The binder, an antibody Fv, covers a patch of strands and adjoining loops on a bacterial acyl-CoA thioesterase.

Target sequence: MRFFSRKLIKPEDLNAHGTLFGGSVLAWIDEEAAIYVICQLGKSNIATKFMSEIDFVSSAKLGDIIEIGMETVHFGTTSITVKCEVRHKFTKQSIIRIDKIVFVHLDENGRPTPHGVSEPANE

Starting heavy and light chains: VH: QVQLQQSGPRLVRPSQTLSLTCAISGDSISSTGVGWSWIRQSPSRGLEWLGRTNPELKDGNYYAVSVKSRITVNPDTSRNQFTLQLNSVTPEDTALYYCARGERTLLDVDYFDYWGQGTLVTVSS VL: QSALTQPASVSGSPGQSITISCTGTSSDVGDLPFVSWYQQHPDKAPKVLLYDVSKRPSGVSSRFSGSKSGNTASLTISGLQAEDQADYHCSSALGNDKDVFGGGTKLTVL

Predicted complex (target, then binder):
């Protein structure tokens, strides 16, 4: 698993209880996963198709530094499946795990089309 | 009642090309959500997936790394069949060859729900 | 390929339940969400029993069930019958160019 993104938790990132708002982190995960997939496929015309159960293992608070990691699980014919972990940067304590996020490569008509990739890229 | 009927030679000499044909009835080779594969079986290696064609998709052919330099799987939509060509065969290519239909799941993964009867191909001089 | 390990043989008596394991030998099969199971009688082509770990295609008996725990998938056959005597293969799709099979398990019905 490679960790590409770091976030300093700010007041606007918190829920009413002073912990990291789940909606904020899910938006960051989707963005990081999309960037990772674009780099892996060399294709920008992609869409999120599916996201598995989200395991909220622990929380984060104001001033914490977190990192978002991605790893390829499977190259499909027209799709790629990645897994995600969000963790505290310095303690490595897991915050969120998602086992499968599926992206589909689309043609100009919005239909699934082969991406031609079978092996991870070093990006 | 999808049925896959195999044909082709049962003896091939080393360095030649192994060619097998799989004729499809009860389904169309161009059906959406399916792929068409060749799988072989030997006592030493067990079941081994070789390659797949997805004629509904542009550039939808995939081959196992172990044979990628020697294999071609070609659809023939007019005859509703597909072929295996395996070049430069050696005695290690002796196996029972199956064609199979791959039903594609929502996660873009195939499972093989219909298989041909099998063709035992011997590679020997 | 050694990516999937199955026991060479298992045995059971009629009416019993038996379980056949399929274990990933690397981290890329640790999720086993893409495991399929095939039954093969002597001189016959394989027949799919389960896909996506536990899903049965139409026409497959509910006596066949699947599960996973960690990097091990399991096929369970309940109410063992004489006709269940066959070879059983697990498989996993590791990528668009990587469909792999386990070594197979011979089931003997005593």
């Amino acid at each position: 698993m490679r960790f590409f993104s770091r976030k300093l938790i700010k007041p606007e990132d918190l829920n009413a209880h002073g912990t990291l708002f789940g909606g904020s982190v899910l938006a960051w995960i989707d963005e990081e996963a999309a960037i990772y997939v674009i780099c892996q496929l060399g294709k920008s015309n992609i869409a999120t198709k599916f996201m598995s159960e989200i395991d909220f293992v622990s929380s984060a608070k104001l001033g914490d530094i977190i990192e978002i990691g991605m790893e390829t699980v499977h190259f499909g014919t027209t799709s790629i499946t990645v897994k995600c972990e969000v963790r505290h940067k310095f303690t490595k304590q897991s915050i969120i795990r998602i086992d499968k996020i599926v992206f589909v490569h689309l043609d100009e008509n919005g239909r699934p089309t082969p991406h031609g990739v079978s092996e991870p890229a070093n990006e | 009642q999808v049925q896959l009927q195999q044909s082709g030679p049962r003896l091939v000499r080393p360095s030649q090309t192994l060619s097998l044909t799989c004729a499809i009835s009860g389904d169309s080779i161009s059906s959406t959500g399916v792929g068409w594969s060749w799988i072989r079986q030997s006592p030493s290696r067990g079941l081994e997936w070789l390659g797949r064609t997805n004629p509904e998709l542009k550039d939808g052919n995939y081959y196992a790394v172990s044979v990628k330099s020697r294999i071609t799987v070609n659809p023939d939509t007019s005859r509703n069949q597909f072929t295996l060509q395996l070049n430069s065969v050696t005695p290690e290519d002796t196996a029972l060859y199956y064609c199979a239909r791959g039903e594609r799941t929502l996660l873009d993964v195939d499972y093989f729900d219909y298989w041909g009867q099998g063709t035992l191909v011997t590679v020997s001089s | 390929q050694s990516a999937l390990t199955q026991p060479a043989s298992v045995s059971g008596s009629p009416g019993q339940s038996i379980t056949i394991s399929c274990t990933g030998t690397s981290s890329d099969v640790g999720d086993l969400p893409f495991v399929s199971w095939y039954q093969q009688h002597p001189d016959k082509a394989p027949k799919v029993l389960l896909y996506d770990v536990s899903k049965r295609p139409s026409g497959v008996s509910s006596r066949f069930s699947g599960s996973k725990s960690g990097n091990t998938a399991s096929l369970t056959i309940s109410g063992l019958q004489a006709e269940d005597q066959a070879d059983y293969h697990c498989s996993s799709a590791l990528g668009n160019d990587k469909d792999v099979f386990g070594g197979g398990t011979k089931l003997t019905v005593l």

All structures and binding outcomes here are predictions from modelled interfaces, not measurements. Numbering is sequential along each chain rather than by an antibody scheme. Binder residues are marked heavy or light, and all others belong to the target. Each step is compared with the reference, the best design so far, which at first is the starting design.

Step 1 changes heavy Lys58 to Leu, light Ala93 to Tyr and light Asn96 to Ser. The first two only graze target Pro114 and His74, respectively, while light Asn96 in CDR-L3 hydrogen-bonds to Ser118 and the backbones of Phe75, Gly76 and Val117. Against the reference, the variant loses heavily on predicted affinity. It cannot be placed reliably on the target. Losing the asparagine's bonds is a plausible cause, but no mutation is tested alone.

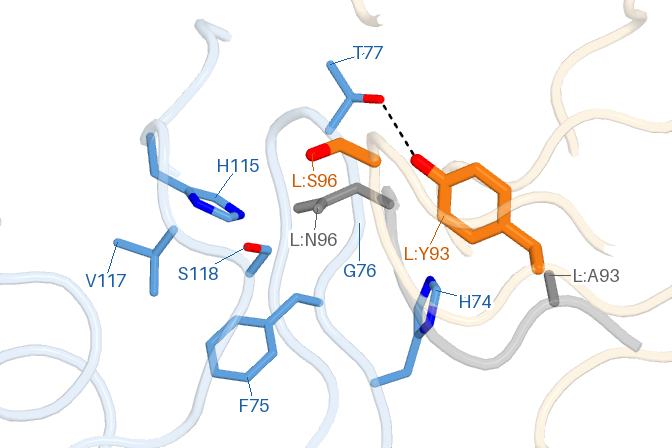
Light Asn96 to Ser and light Ala93 to Tyr near target His74, Phe75 and Ser118, with old side chains gray, new ones orange and target residues blue. The close-ups each come from a single predicted structure, whose polar contacts are dashed; the text counts only contacts that most of the models share.

Step 2 changes light Pro33 to Glu in CDR-L1, where the proline brushes target Lys100. Introduced into the reference, the mutation produces a large loss in predicted binding. No dependable pose emerges. So faint a contact explains little, though proline's rigidity may help shape the loop.

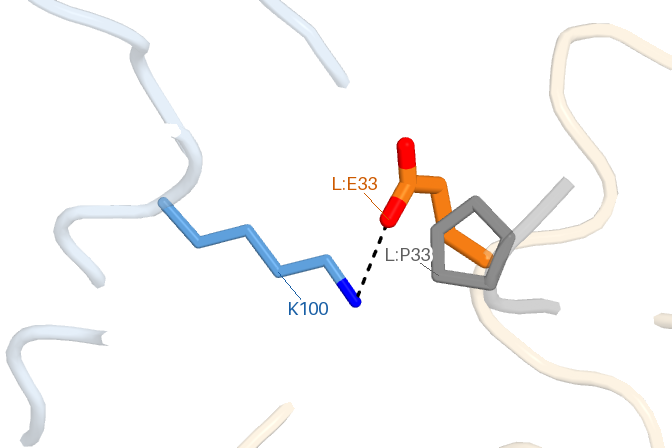
Light Pro33 to Glu beside target Lys100.

Step 3 changes heavy Leu107 to Tyr in CDR-H3, where the leucine rests on target Phe50. Computed affinity increases greatly, and the variant becomes the reference. The tyrosine keeps Phe50 and also reaches Lys100 and Val102, probably because its broad ring covers more nonpolar surface. Elsewhere, heavy Leu106 now meets Phe50, light Phe34 meets Val73, and the backbone of heavy Asp108 hydrogen-bonds to His74.

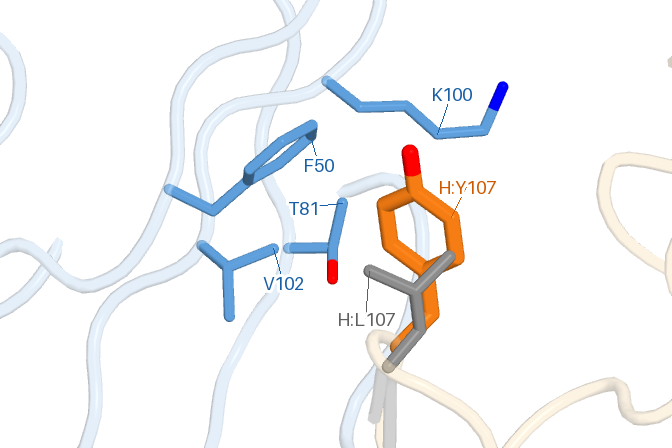
Heavy Leu107 to Tyr among target Phe50, Thr81, Lys100 and Val102.

Step 4 changes light Phe34 to Val in CDR-L1, where the ring lies against target Val73, His74 and Lys100. Following the mutation, modelled binding is sharply reduced. The complex has no trustworthy arrangement, and valine is probably too short to span these residues.

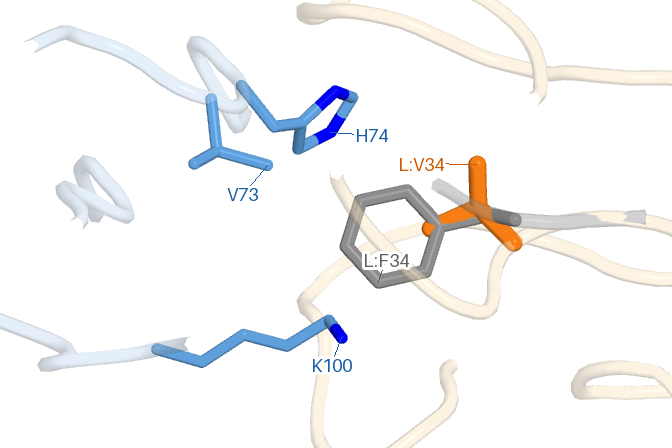
Light Phe34 to Val, overlaid on the reference pose, with target Val73, His74 and Lys100.

Step 5 changes heavy Leu106 to Ser in CDR-H3, where the leucine touches target Phe50. The predicted outcome is a large loss of binding. With no reliable pose the cause is uncertain, but a small polar residue may support the loop less well than leucine.

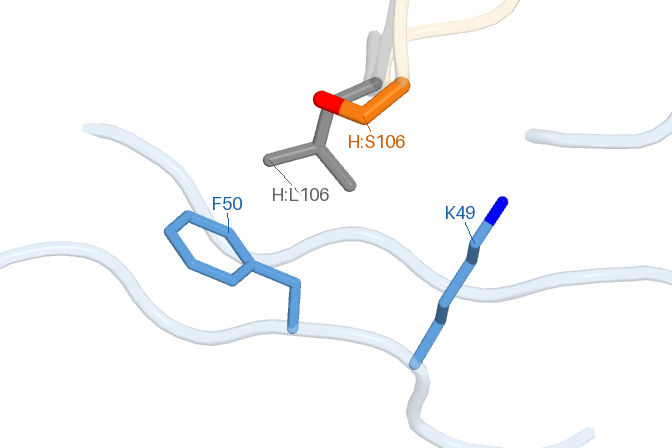
Heavy Leu106 to Ser, overlaid on the reference pose, with target Lys49 and Phe50.

Step 6 changes light Gly95 to Ser in CDR-L3, where the glycine skims target His74 and Phe75. With this mutation, the target is expected to be held more tightly, and the variant becomes the reference. The serine hydrogen-bonds to the backbone of Ser118, while the contacts that heavy Leu106 and heavy Asp108 gained in step 3 lapse. The benefit may come from the new bond or from a less flexible loop.

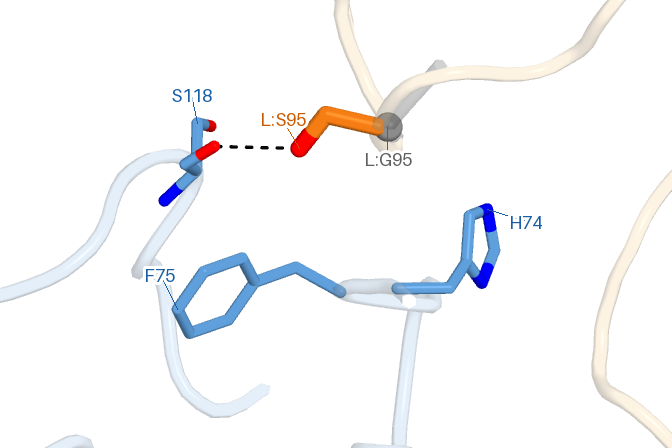
Light Gly95 to Ser near target His74, Phe75 and Ser118.

Step 7 changes light Pro33 to Glu, light Ser95 to Val and light Asp97 to Pro. In the reference, the proline rests on target Val73 and the other two hydrogen-bond to Ser118. The variant loses on predicted affinity. The glutamate keeps Val73 and forms a salt bridge with Lys100, but the new valine and proline make no lasting contact, and light Asn96 loses its bonds to Phe75 and Val117. Disruption of CDR-L3 may outweigh the salt bridge and some added heavy-chain contacts.

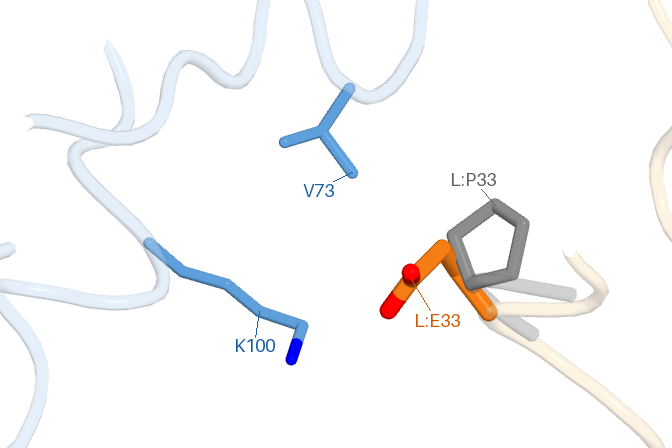
Light Pro33 to Glu with target Val73 and Lys100.

Step 8 changes heavy Leu57 to Tyr and heavy Gly60 to Ala in CDR-H2, and heavy Val109 to Thr in CDR-H3. The leucine sits on target Thr78 and Pro114, the glycine grazes Pro114, and the valine meets His74. Together, the mutations produce a gain in predicted binding, and all three pass into the reference. The tyrosine adds Thr77, the other two keep their contacts, and light Pro33 leaves Val73. Wider coverage by the ring is a plausible reason, though its share is not isolated.

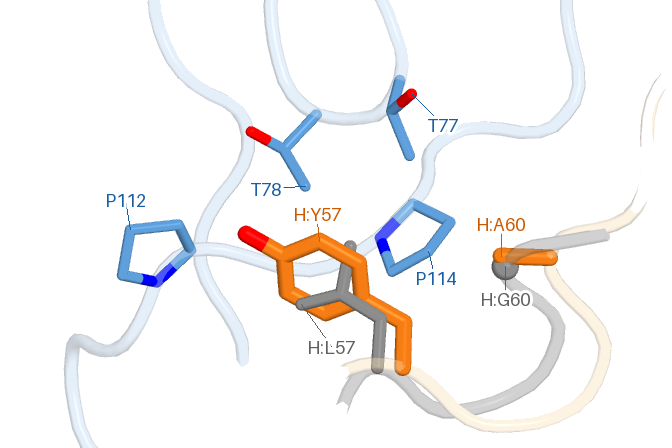
Heavy Leu57 to Tyr and heavy Gly60 to Ala near target Thr77, Thr78 and Pro114.

Step 9 changes light Ser95 to Lys, replacing the side chain bonded to the backbone of target Ser118. Computed affinity decreases. The lysine and light Asp97 now pair backbone to backbone with Phe75, while light Asn96 loses its hold on that residue. The long side chain seems to shift the loop into a poorer fit.

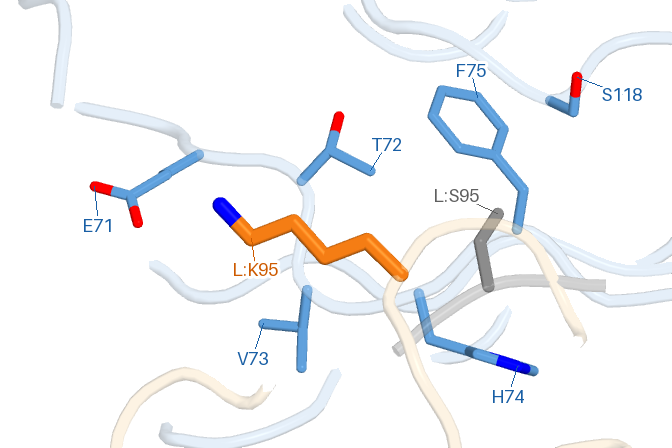
Light Ser95 to Lys near target Val73, His74, Phe75 and Ser118.

Step 10 changes heavy Ala60 to Leu, heavy Tyr107 to Leu and heavy Asp108 to His. The alanine brushes target Pro114, and the tyrosine covers Phe50, Lys100 and Val102. The aspartate hydrogen-bonds to the backbones of Thr77, Thr78 and Ser79 and to the Ser79 hydroxyl. Following these mutations, modelled binding is greatly reduced. No convincing pose is found. The variant undoes step 3, and histidine probably cannot replace a compact carboxylate that accepts bonds from a whole turn of backbone.

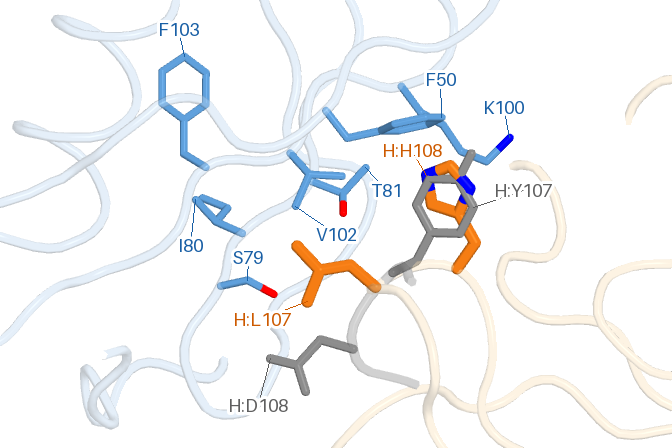
Heavy Tyr107 to Leu and heavy Asp108 to His, overlaid on the reference pose, with target Phe50, Ser79, Lys100 and Val102.

Step 11 changes heavy Ala60 to Gly, removing a methyl from a residue that scarcely reaches target Pro114. The predicted outcome is no real change in binding, so the reference keeps alanine. Glycine only skims Thr77 and Pro114, and the tie suggests that this position contributes little to step 8.

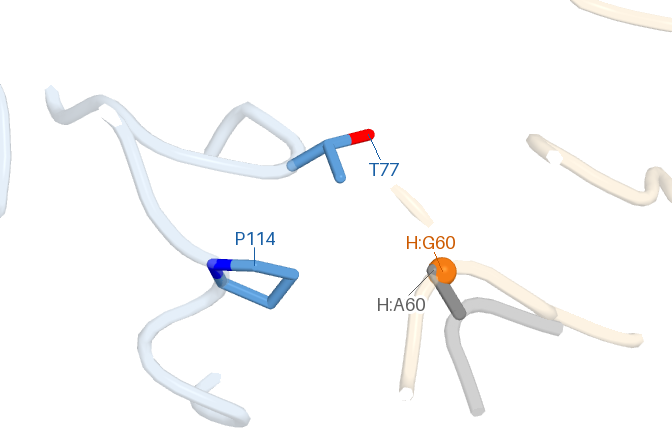
Heavy Ala60 to Gly near target Thr77 and Pro114.

Step 12 changes light Leu94 to Val in CDR-L3, at the fringe of target Val73 and His74. Should it be adopted, the target is expected to be held about equally tightly, and the reference stands. Valine makes the same marginal contacts, which probably explains the tolerance.

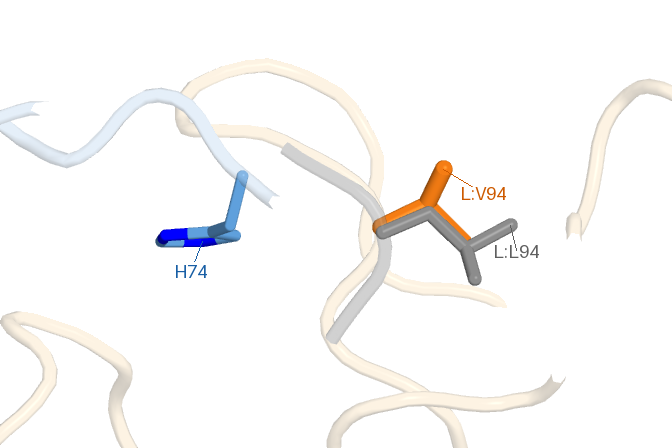
Light Leu94 to Val beside target His74.

Step 13 changes light Ala93 to Ser in CDR-L3, where the alanine just reaches target His74. The variant ties with the reference on predicted affinity and is not kept. Serine adds a hydrogen bond to His74, which may only repay the cost of taking its hydroxyl out of water.

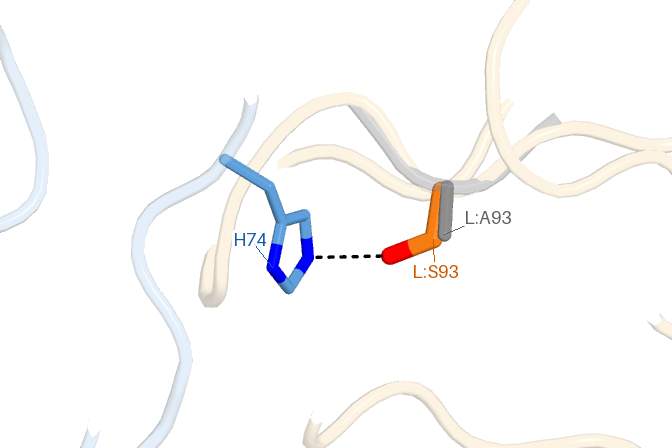
Light Ala93 to Ser beside target His74.

Step 14 changes heavy Ala60 to Asn, heavy Tyr107 to Glu and light Ser95 to Phe. The alanine grazes target Pro114, the tyrosine lies across Phe50, Lys100 and Val102, and the serine bonds to Ser118. In the reference, these mutations produce a large loss in computed binding. The asparagine stays peripheral, and the glutamate only skims the tyrosine's site. The phenylalanine settles on Phe75 and Pro120, while light Asn96 loses contacts with Phe75 and Val117. A charge on a largely nonpolar patch is a likely cost, although the CDR-L3 change may contribute too.

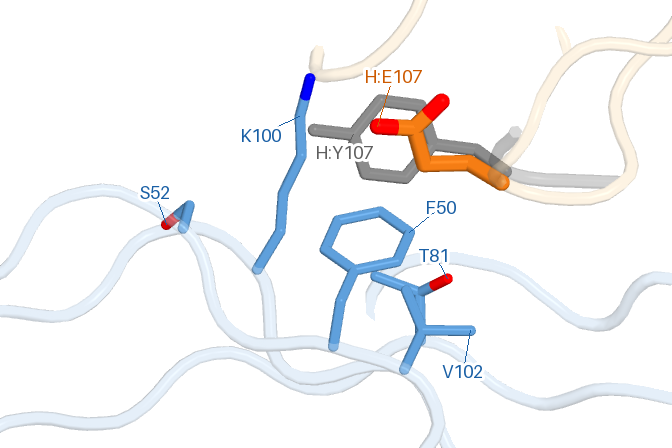
Heavy Tyr107 to Glu among target Phe50, Thr81, Lys100 and Val102.

Step 15 changes light Asp97 to Thr in CDR-L3, where the aspartate now only brushes target Ser118. Predicted affinity is maintained, and the reference is unchanged. Threonine is just as peripheral. Light Pro33 regains Val73 and light Ser95 loses its bond to Ser118, so either these changes offset each other or neither matters much.

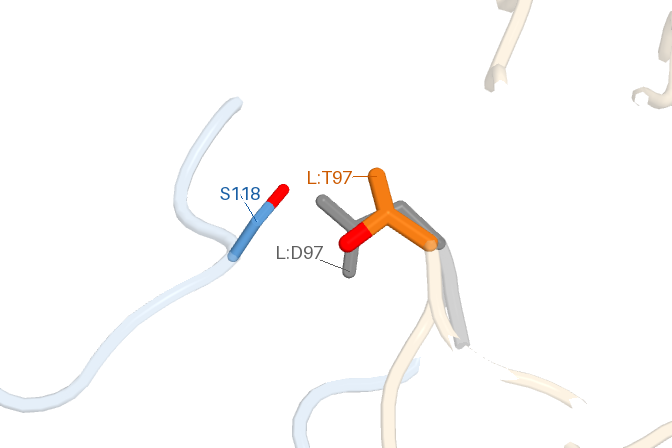
Light Asp97 to Thr beside target Ser118.

Step 16 changes heavy Tyr57 to Arg, heavy Tyr107 to Arg and heavy Asp108 to Leu. The tyrosines cover the target patches around Pro114 and Phe50, and the aspartate grips the turn from Thr77 to Ser79. Following the mutations, modelled binding is severely reduced. The binder has no credible placement. Leucine's side chain cannot accept hydrogen bonds, and arginine at heavy 107 may be repelled by Lys100, but the effects cannot be separated.

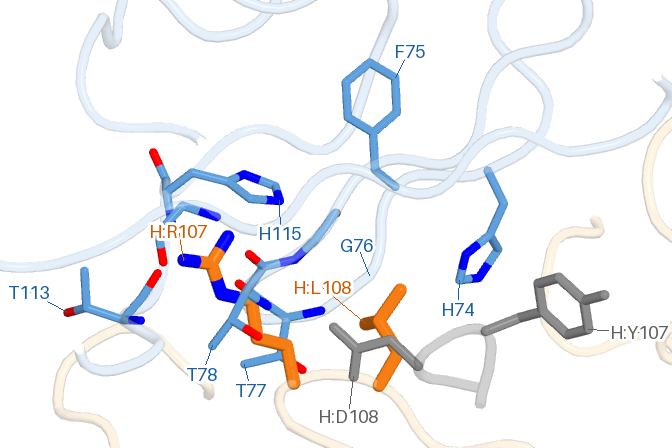
Heavy Asp108 to Leu and heavy Tyr107 to Arg, overlaid on the reference pose, with target His74 through Ser79.

The best design overall comes from step 8 and is predicted to bind far better than the start. It carries heavy Leu57 to Tyr, heavy Gly60 to Ala, heavy Leu107 to Tyr, heavy Val109 to Thr and light Gly95 to Ser.

Final sequence: VH: QVQLQQSGPRLVRPSQTLSLTCAISGDSISSTGVGWSWIRQSPSRGLEWLGRTNPEYKDANYYAVSVKSRITVNPDTSRNQFTLQLNSVTPEDTALYYCARGERTLYDTDYFDYWGQGTLVTVSS VL: QSALTQPASVSGSPGQSITISCTGTSSDVGDLPFVSWYQQHPDKAPKVLLYDVSKRPSGVSSRFSGSKSGNTASLTISGLQAEDQADYHCSSALSNDKDVFGGGTKLTVL

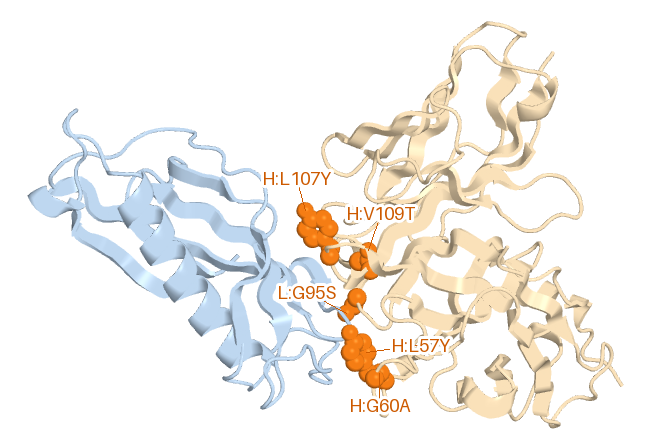
The whole final complex, with the target pale blue, the binder pale orange and side chains that differ from the start as orange spheres.

Against this target, the predictions favor aromatic packing around a hydrogen-bonded core. The clearest preferences are tyrosine at heavy 107, over target Phe50, Lys100 and Val102, and phenylalanine at light 34, over Val73, His74 and Lys100. Heavy Asp108 and light Asn96 supply short polar groups that bond to the target's backbone, and heavy Tyr57 covers Thr77, Thr78 and Pro114, though these three are only tested alongside other mutations. Light Asp31, never varied, forms a salt bridge with Lys83.

The predictions also favor serine at light 95, proline at light 33 and leucine at heavy 106, perhaps partly for loop shape. Heavy 60 and light 93, 94 and 97 tolerate modest substitutions. The changes to avoid are smaller or charged residues at the aromatic positions, bulk at light 95, and loss of the side chains that bond to the target's backbone from heavy 108 and light 96.